Target, an SDR family NAD(P)-dependent oxidoreductase from Bradyrhizobium (possibly one domain of it): MNDRFKDKVIIVTGAGNGIGAAAARRFHGEGAIVVLNGRREFKLAEVGAELGTDRCMIRSGDVSIAEDVESLVANVVQRFGRIDILVN

Starting binder, a nanobody of 114 residues: QVQLVESGGGLVQAEGSLRLSCLVSGDFFAFFDLGWYRQAPGKQREFVARIDQFDDTKYADSVRGRFTISKDNSKKTLYLQMGSLQPEDTAVYYCRLDSVRSYWGQGTQVTVSS

Here is the predicted structure of the unmutated complex.
């Protein structure tokens, strides 16, 4: 697999289906650490099961809610030390 | 949607050992915090141990060094290996999965006789 995004920490919103899920798969396949975010936790878990636990983290929430955004950012930085890309 | 089923409880003599298991349904297992709690008669439910998706663990002080939490993602099973058991460990033990909400099993009884 291509390592274009190796060591990059990428948050993908709307990752439960559609374009978001496709983007998550692509970044993950190219070496990224992918954080799956969205409101539908069950759909995020389905995408996560497809990618596996390596370089993949799930943080459900609603990005229109400031508290959810703050929690998402804090958890990602605490675990990975950085955020490189946000995909909406 | 998410179901947790505990097993492995029973009656054991002090200083004995038991291994508890918790089978978790669905896709949630690998990505979320999993843990054990216990409740003795007449007491509040208390934290015992937890493990996250990165295998980082935390233990209550009262069980540190005697209990070991572990998991098997392929079997979707959470374990609690309990050693050096004492009568104070007598309780119903509950499996818990934490996501945006908490999911609980029905519990399994552990009784430690002196």
């Amino acid at each position: 697999m291509n390592d274009r995004f190796k060591d990059k920490v990428i948050i993908v919103t709307g990752a439960g289906n559609g374009i978001g899920a496709a983007a998550a798969r692509r970044f993950h396949g190219e070496g990224a650490i992918v954080v799956l975010n969205g409101r539908r936790e069950f759909k995020l878990a389905e995408v996560g099961a497809e990618l596996g636990t390596d370089r993949c983290m799930i943080r459900s929430g609603d990005v229109s809610i400031a508290e959810d955004v703050e929690s998402l950012v804090a958890n990602v930085v605490q675990r990975f030390g950085r955020i490189d890309i946000l995909v909406n | 949607q998410v179901q947790l089923v505990e097993s492995g409880g029973g009656l054991v003599q002090a200083e004995g050992s038991l291994r508890l298991s918790c089978l978790v349904s669905g896709d949630f297992f690998a990505f979320f915090d999993l843990g054990w709690y216990r409740q003795a008669p007449g007491k509040q439910r208390e934290f015992v141990a937890r493990i996250d998706q990165f295998d980082d663990t935390k233990y209550a002080d009262s069980v540190r060094g005697r209990f070991t939490i572990s998991k098997d993602n392929s079997k979707k099973t959470l374990y609690l290996q309990m050693g050096s058991l004492q009568p104070e460990d007598t309780a119903v033990y509950y499996c818990r999965l934490d996501s945006v909400r908490s999911y609980w099993g029905q519990g399994t009884q552990v009784t430690v006789s002196s």

The site combined helical target residues, including Glu41, Phe42 and Ala45, with a strand around Cys56 and Ile58 and the neighboring loops. The nanobody, numbered sequentially along its chain, met it with all three CDRs. Its Phe28, Phe31 and Phe32 supplied aromatic packing from CDR1, its CDR2 reached the target's Cys56, Arg79 and Phe80, and its CDR3 hydrogen-bonded to the target's Glu41.

Every structure and binding outcome here came from computation, with nothing measured. Each step was compared with the template, the best design up to that point.

In the first step, Phe28Met/Phe31Leu/Phe32Trp was predicted to bind far more weakly. In the template, these three CDR1 rings covered a patch including the target's Glu41, Phe42, Ala45 and Ile58. The replacements were still hydrophobic but differed in shape, and the variant could not be placed reliably. No single substitution could be blamed.

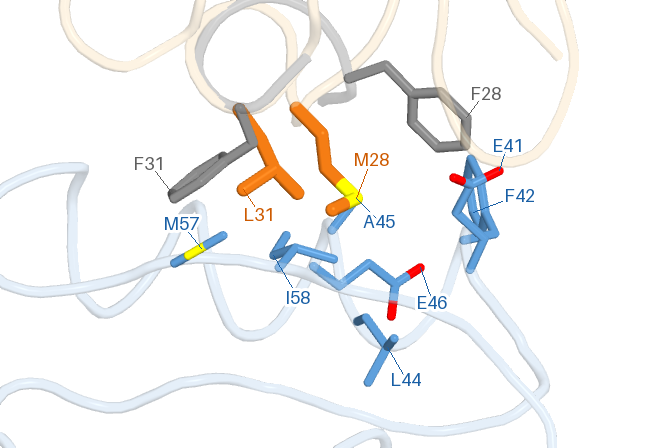
Phe31Leu and Phe28Met near the target's Glu41, Phe42, Ala45 and Ile58, with old side chains gray, new ones orange and target residues blue. Each close-up shows one of several predicted models, with close polar atoms joined by dashes; the text follows the consensus of the predictions, so the two can differ.

Asp27Val/Phe32Asn/Val100Ile was strongly disfavored by the calculation. The binder's Asp27 had rested on the target's Ala45 and Ala49, while its Phe32 and Val100 both lay against the target's Glu41. The step removed a charge and a ring and enlarged a branched side chain. With no dependable model of the complex, their effects could not be separated.

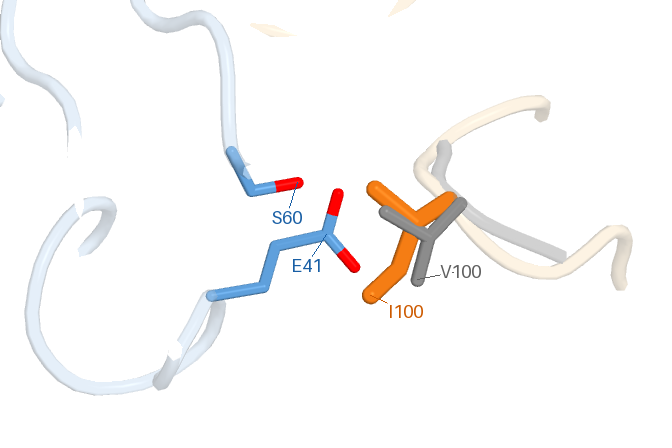
Val100Ile with the target's Glu41 and Ser60.

Phe28Ala/Phe54Tyr/Val100Leu was predicted to bind better and became the template. The nanobody shifted on the target. Its residue 100 left the target's Glu41 and, as leucine, settled among Arg59, Ser60, Asp68, Ser71 and Leu72, with a backbone hydrogen bond to Ser71. The binder's Ala28 and Asp27 made backbone hydrogen bonds to the target's Glu41, and its Asp33 gained a salt bridge to the target's Arg59.

In exchange, the binder's Phe32 lost its packing, its Ser99 lost a hydrogen bond, and its Tyr54 only grazed the target's Arg79 and Phe80, where phenylalanine had packed. The smaller residue 28 may have allowed the shift and the leucine may have secured it, but the gain belonged to the three substitutions together.

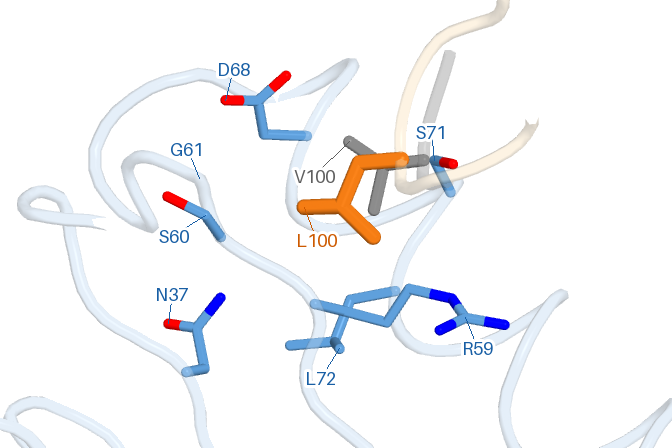
Val100Leu among the target's Arg59, Ser60, Asp68, Ser71 and Leu72.

With Asp27Met, the modelled interaction got much weaker. The binder's aspartate had packed against the target's Phe42 and sat close to the like-charged Glu41, so a neutral, hydrophobic replacement looked reasonable. Yet no convincing binding mode emerged. The contacts did not explain this, though aspartate may have helped shape CDR1.

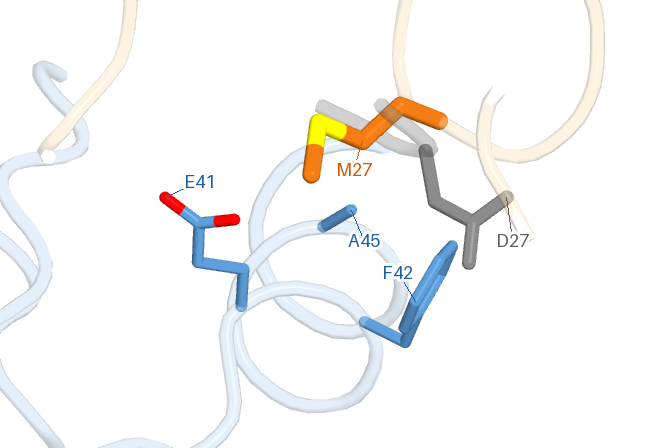
Asp27Met beside the target's Glu41, Phe42 and Ala45.

Phe31Ile was predicted to weaken binding greatly and left the nanobody's position uncertain. The CDR1 ring had lain across the target's Gly48, Gly52, Thr53, Cys56 and Ile58. Glycines leave backbone exposed for a flat ring to cover, and a shorter, branched isoleucine probably could not span that surface.

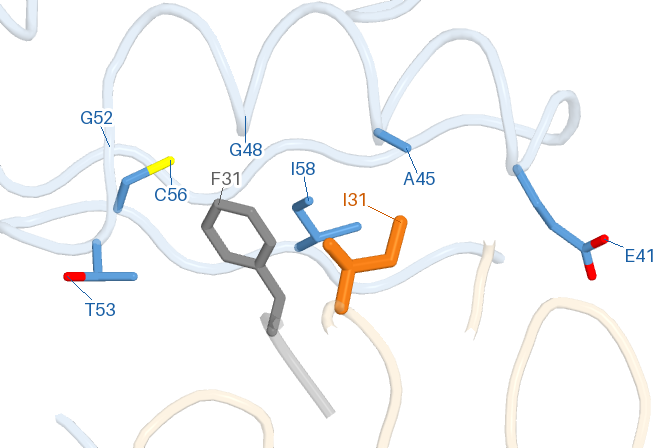
Phe31Ile against the target's Gly48, Gly52, Thr53, Cys56 and Ile58.

Leu100Ser was predicted to bind much worse. The CDR3 residue gave up the patch around the target's Ser71 and Leu72 and hydrogen-bonded to the target's Glu41 instead. The nanobody moved, and its Asp27 and Ala28 lost their backbone bonds to that glutamate. This suggested that leucine's nonpolar bulk held the template's orientation in a way a small polar residue could not.

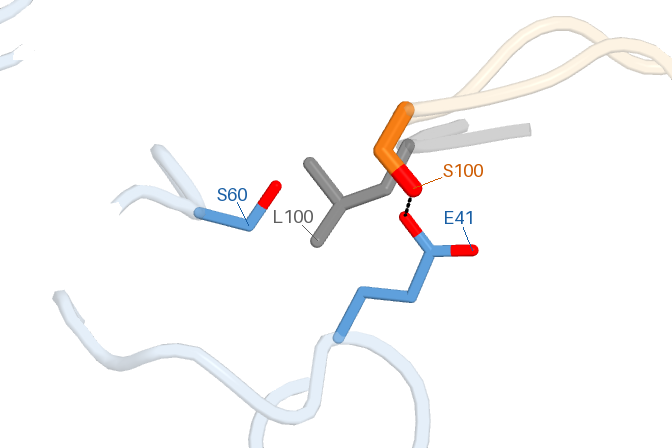
Leu100Ser with the target's Glu41 and Ser60.

The calculation heavily disfavored Arg101Tyr. The CDR3 arginine had formed a salt bridge with the target's Asp68, next to where the binder's Leu100 sat. Tyrosine offered no positive charge, and losing that pairing probably explained why the variant had no well-defined placement.

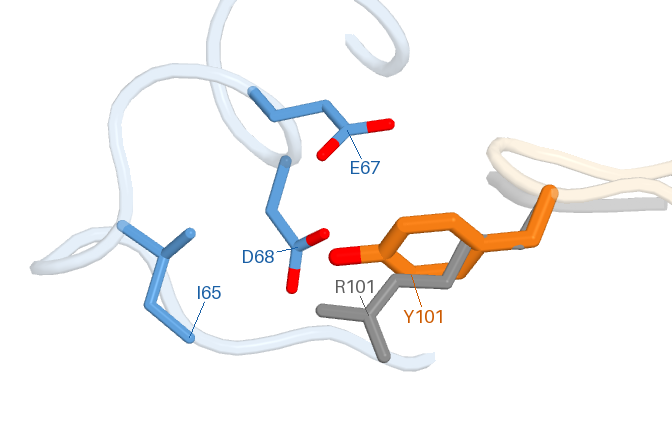
Arg101Tyr near the target's Ile65, Glu67 and Asp68.

Gly26Lys was predicted to bind more weakly. The glycine, at the start of CDR1, had hardly reached the target's Glu41, whereas lysine formed a salt bridge with it. However, the binder's Asp27 and Ala28 both lost their backbone hydrogen bonds to that residue. The new charge pair apparently did not repay the disturbance to the loop.

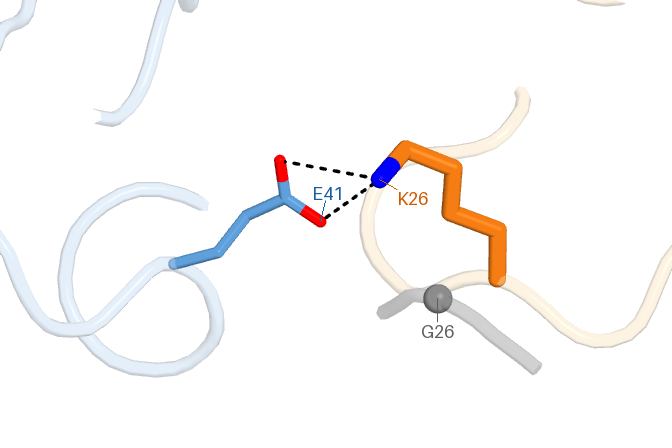
Gly26Lys beside the target's Glu41.

Gly26Leu made the modelled interaction far weaker. Leucine packed on the target's Phe42 and Ala45, but the nanobody shifted, and the same two backbone bonds disappeared as its Ser99 and Tyr103 bonded to the target's Glu41. Since both a charged and a nonpolar side chain fared worse, the loop probably needed glycine's small size or backbone freedom.

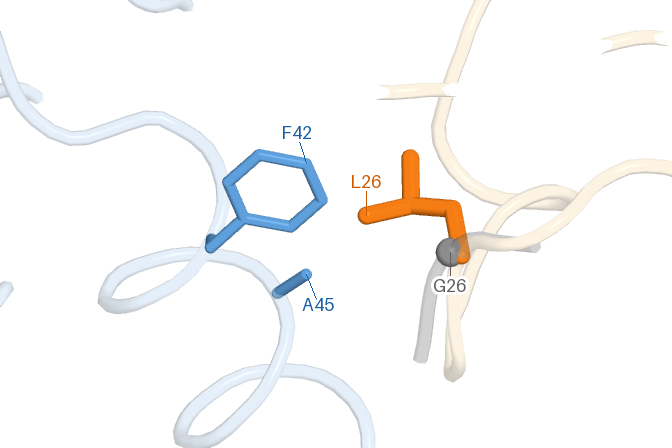
Gly26Leu beside the target's Phe42 and Ala45.

Asp27Glu/Ser99Arg/Arg101Ser was predicted to bind far worse, and no trustworthy complex was obtained. The step lengthened the binder's acid near the target's Glu41, put a long cation where serine had skimmed the target's Arg59, and removed the partner of the target's Asp68. Any of these could have contributed.

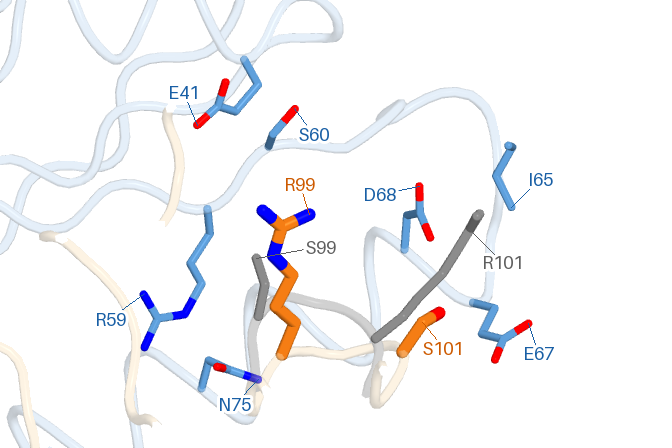
Ser99Arg and Arg101Ser near the target's Arg59, Ser60, Asp68 and Asn75.

For Asp27Ile/Ala28Val/Tyr54Gln, the calculation indicated much weaker binding. Two branched side chains entered the stretch of CDR1 whose backbone had bonded to the target's Glu41, while CDR2 lost a ring that made only light contact. Crowding in CDR1 was plausible, but the model was too uncertain to show it.

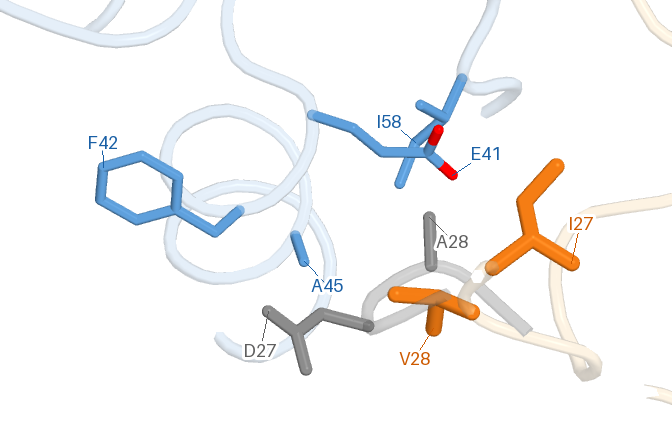
Ala28Val and Asp27Ile near the target's Glu41, Phe42, Ala45 and Ile58.

Phe32Tyr was predicted to strengthen binding and was carried forward. The CDR1 phenylalanine had only brushed the target's Glu41, whereas tyrosine both packed against it and hydrogen-bonded to it. The added hydroxyl likely gave the carboxylate a donor while preserving the ring's shape. The binder's Asp27 also gained packing on that glutamate and its Phe31 a backbone bond to the target's Arg59, although its Ala28 lost a backbone bond.

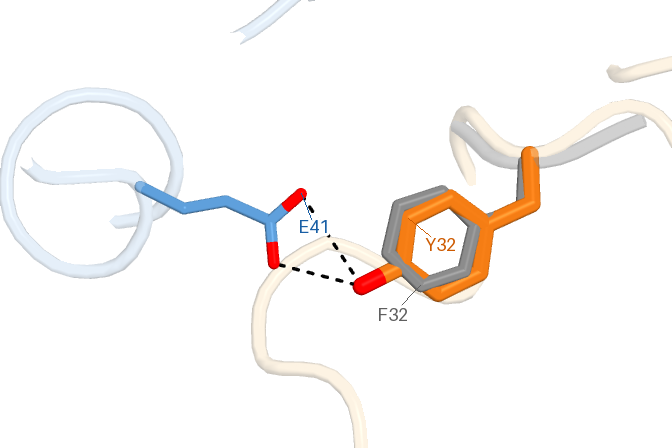
Phe32Tyr beside the target's Glu41.

Phe31Lys was strongly disfavored by the calculation, which could not settle on a bound arrangement. A flexible, charged chain replaced the ring lying on the target's surface from Gly48 to Ile58. As with isoleucine, the likely cost was the loss of broad, flat packing.

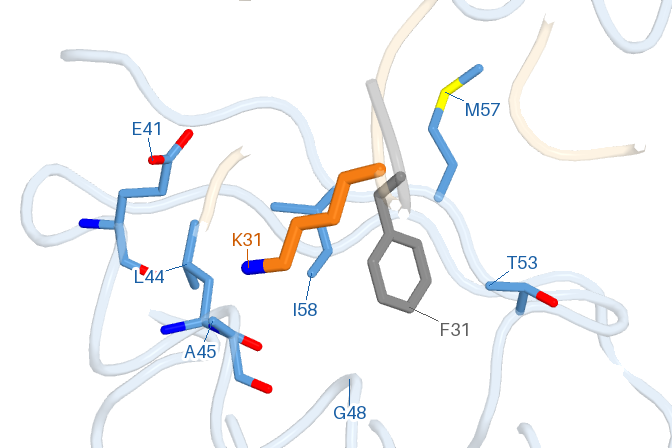
Phe31Lys near the target's Gly48, Thr53, Met57 and Ile58.

Tyr32Gln/Tyr54Asp/Ser99Tyr was predicted to weaken binding sharply. It removed the binder's rings from the target's Glu41 and Arg79 and added bulk to CDR3. Glutamine could in principle still donate a hydrogen bond, and aspartate could pair with arginine, but no reliable structure supported either idea or identified the cause.

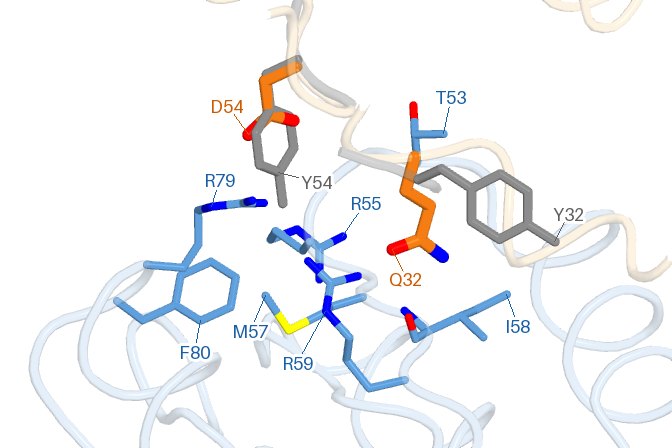
Tyr54Asp and Tyr32Gln with the target's Ile58, Arg59, Arg79 and Phe80.

With Asp52Ser, the modelled interaction got weaker. The CDR2 aspartate had been at the edge of contact with the target's Arg79, and serine made no consistent contact. The binder's Asp27 and Tyr32 also lost packing on the target's Glu41, though its Ala28 regained a backbone bond. The acid may have helped through longer-range attraction or by supporting the loops.

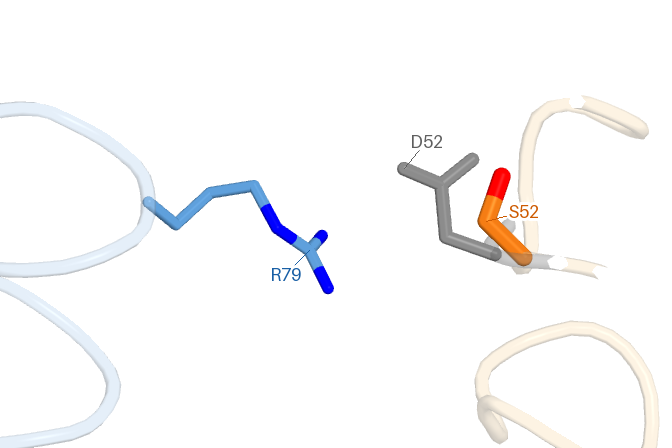
Asp52Ser near the target's Arg79.

Ala30Pro was predicted to bind more tightly and became the template. Both side chains made only marginal contact with the target's Thr53, and the binder's Phe31 lost its backbone bond to the target's Arg59, so contacts did not account for the gain. Proline may have stiffened CDR1 in a suitable shape.

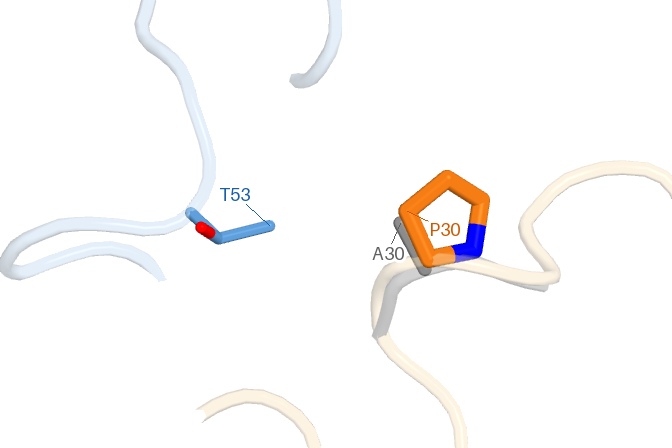
Ala30Pro near the target's Thr53.

Gln53Asn/Ser99Tyr/Arg101Lys was predicted to bind much more weakly. The binder's Gln53 had bonded to the target's Arg79 and to the backbone of Thr53 and Cys56, and the shorter asparagine kept only the Cys56 bond. The binder's Lys101, though still positive, did not maintain the salt bridge to the target's Asp68. Its Tyr99 gained packing and hydrogen bonds around the target's Glu41 and Ser60, but its Leu100 lost contact with that serine. Together, the losses apparently outweighed the new contacts.

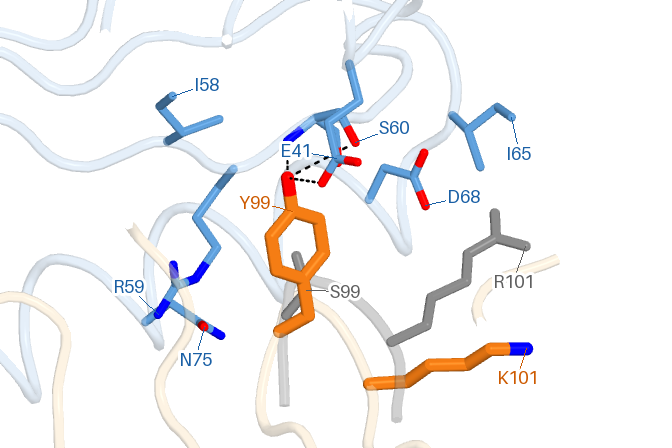
Ser99Tyr and Arg101Lys near the target's Glu41, Arg59, Ser60 and Asp68.

The best design overall carried Phe28Ala/Ala30Pro/Phe32Tyr/Phe54Tyr/Val100Leu. It had a confidently modelled interface and was predicted to bind far better than the starting nanobody.

Final sequence: QVQLVESGGGLVQAEGSLRLSCLVSGDAFPFYDLGWYRQAPGKQREFVARIDQYDDTKYADSVRGRFTISKDNSKKTLYLQMGSLQPEDTAVYYCRLDSLRSYWGQGTQVTVSS

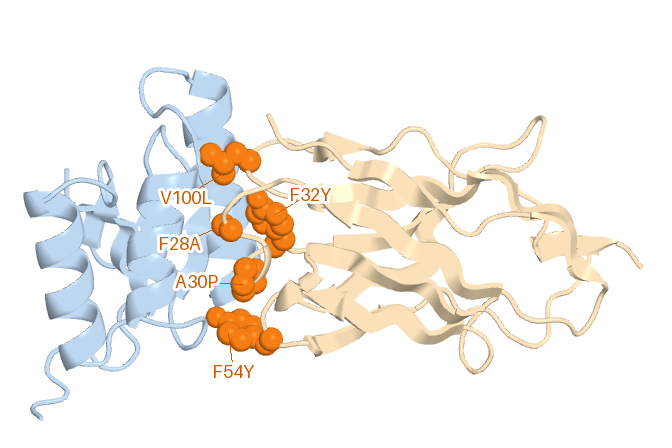
The whole final complex, with the target pale blue, the binder pale orange and the side chains that differ from the start as orange spheres.

The predictions favored a binder with a flat aromatic ring at 31 covering the target's Gly48 to Ile58 surface, a tyrosine at 32 bonding to the target's Glu41, a leucine at 100 beside the target's Ser71 and Leu72, and an arginine at 101 paired with the target's Asp68. Around these contacts, they favored the binder's Gly26, Asp27, Pro30 and Asp52, possibly for loop shape. Its Ala28, its Gln53 and the salt bridges from its Asp33 to the target's Arg59 and Arg79 also contributed to the modelled interface, although none was tested alone.

The changes to avoid, on these predictions, were bulky side chains at binder position 26, nonaromatic ones at 31, a small polar one at 100, and loss of the charge at 27, 52 or 101. New contacts were generally not favored when they came at the expense of the existing CDR1 and CDR3 arrangement.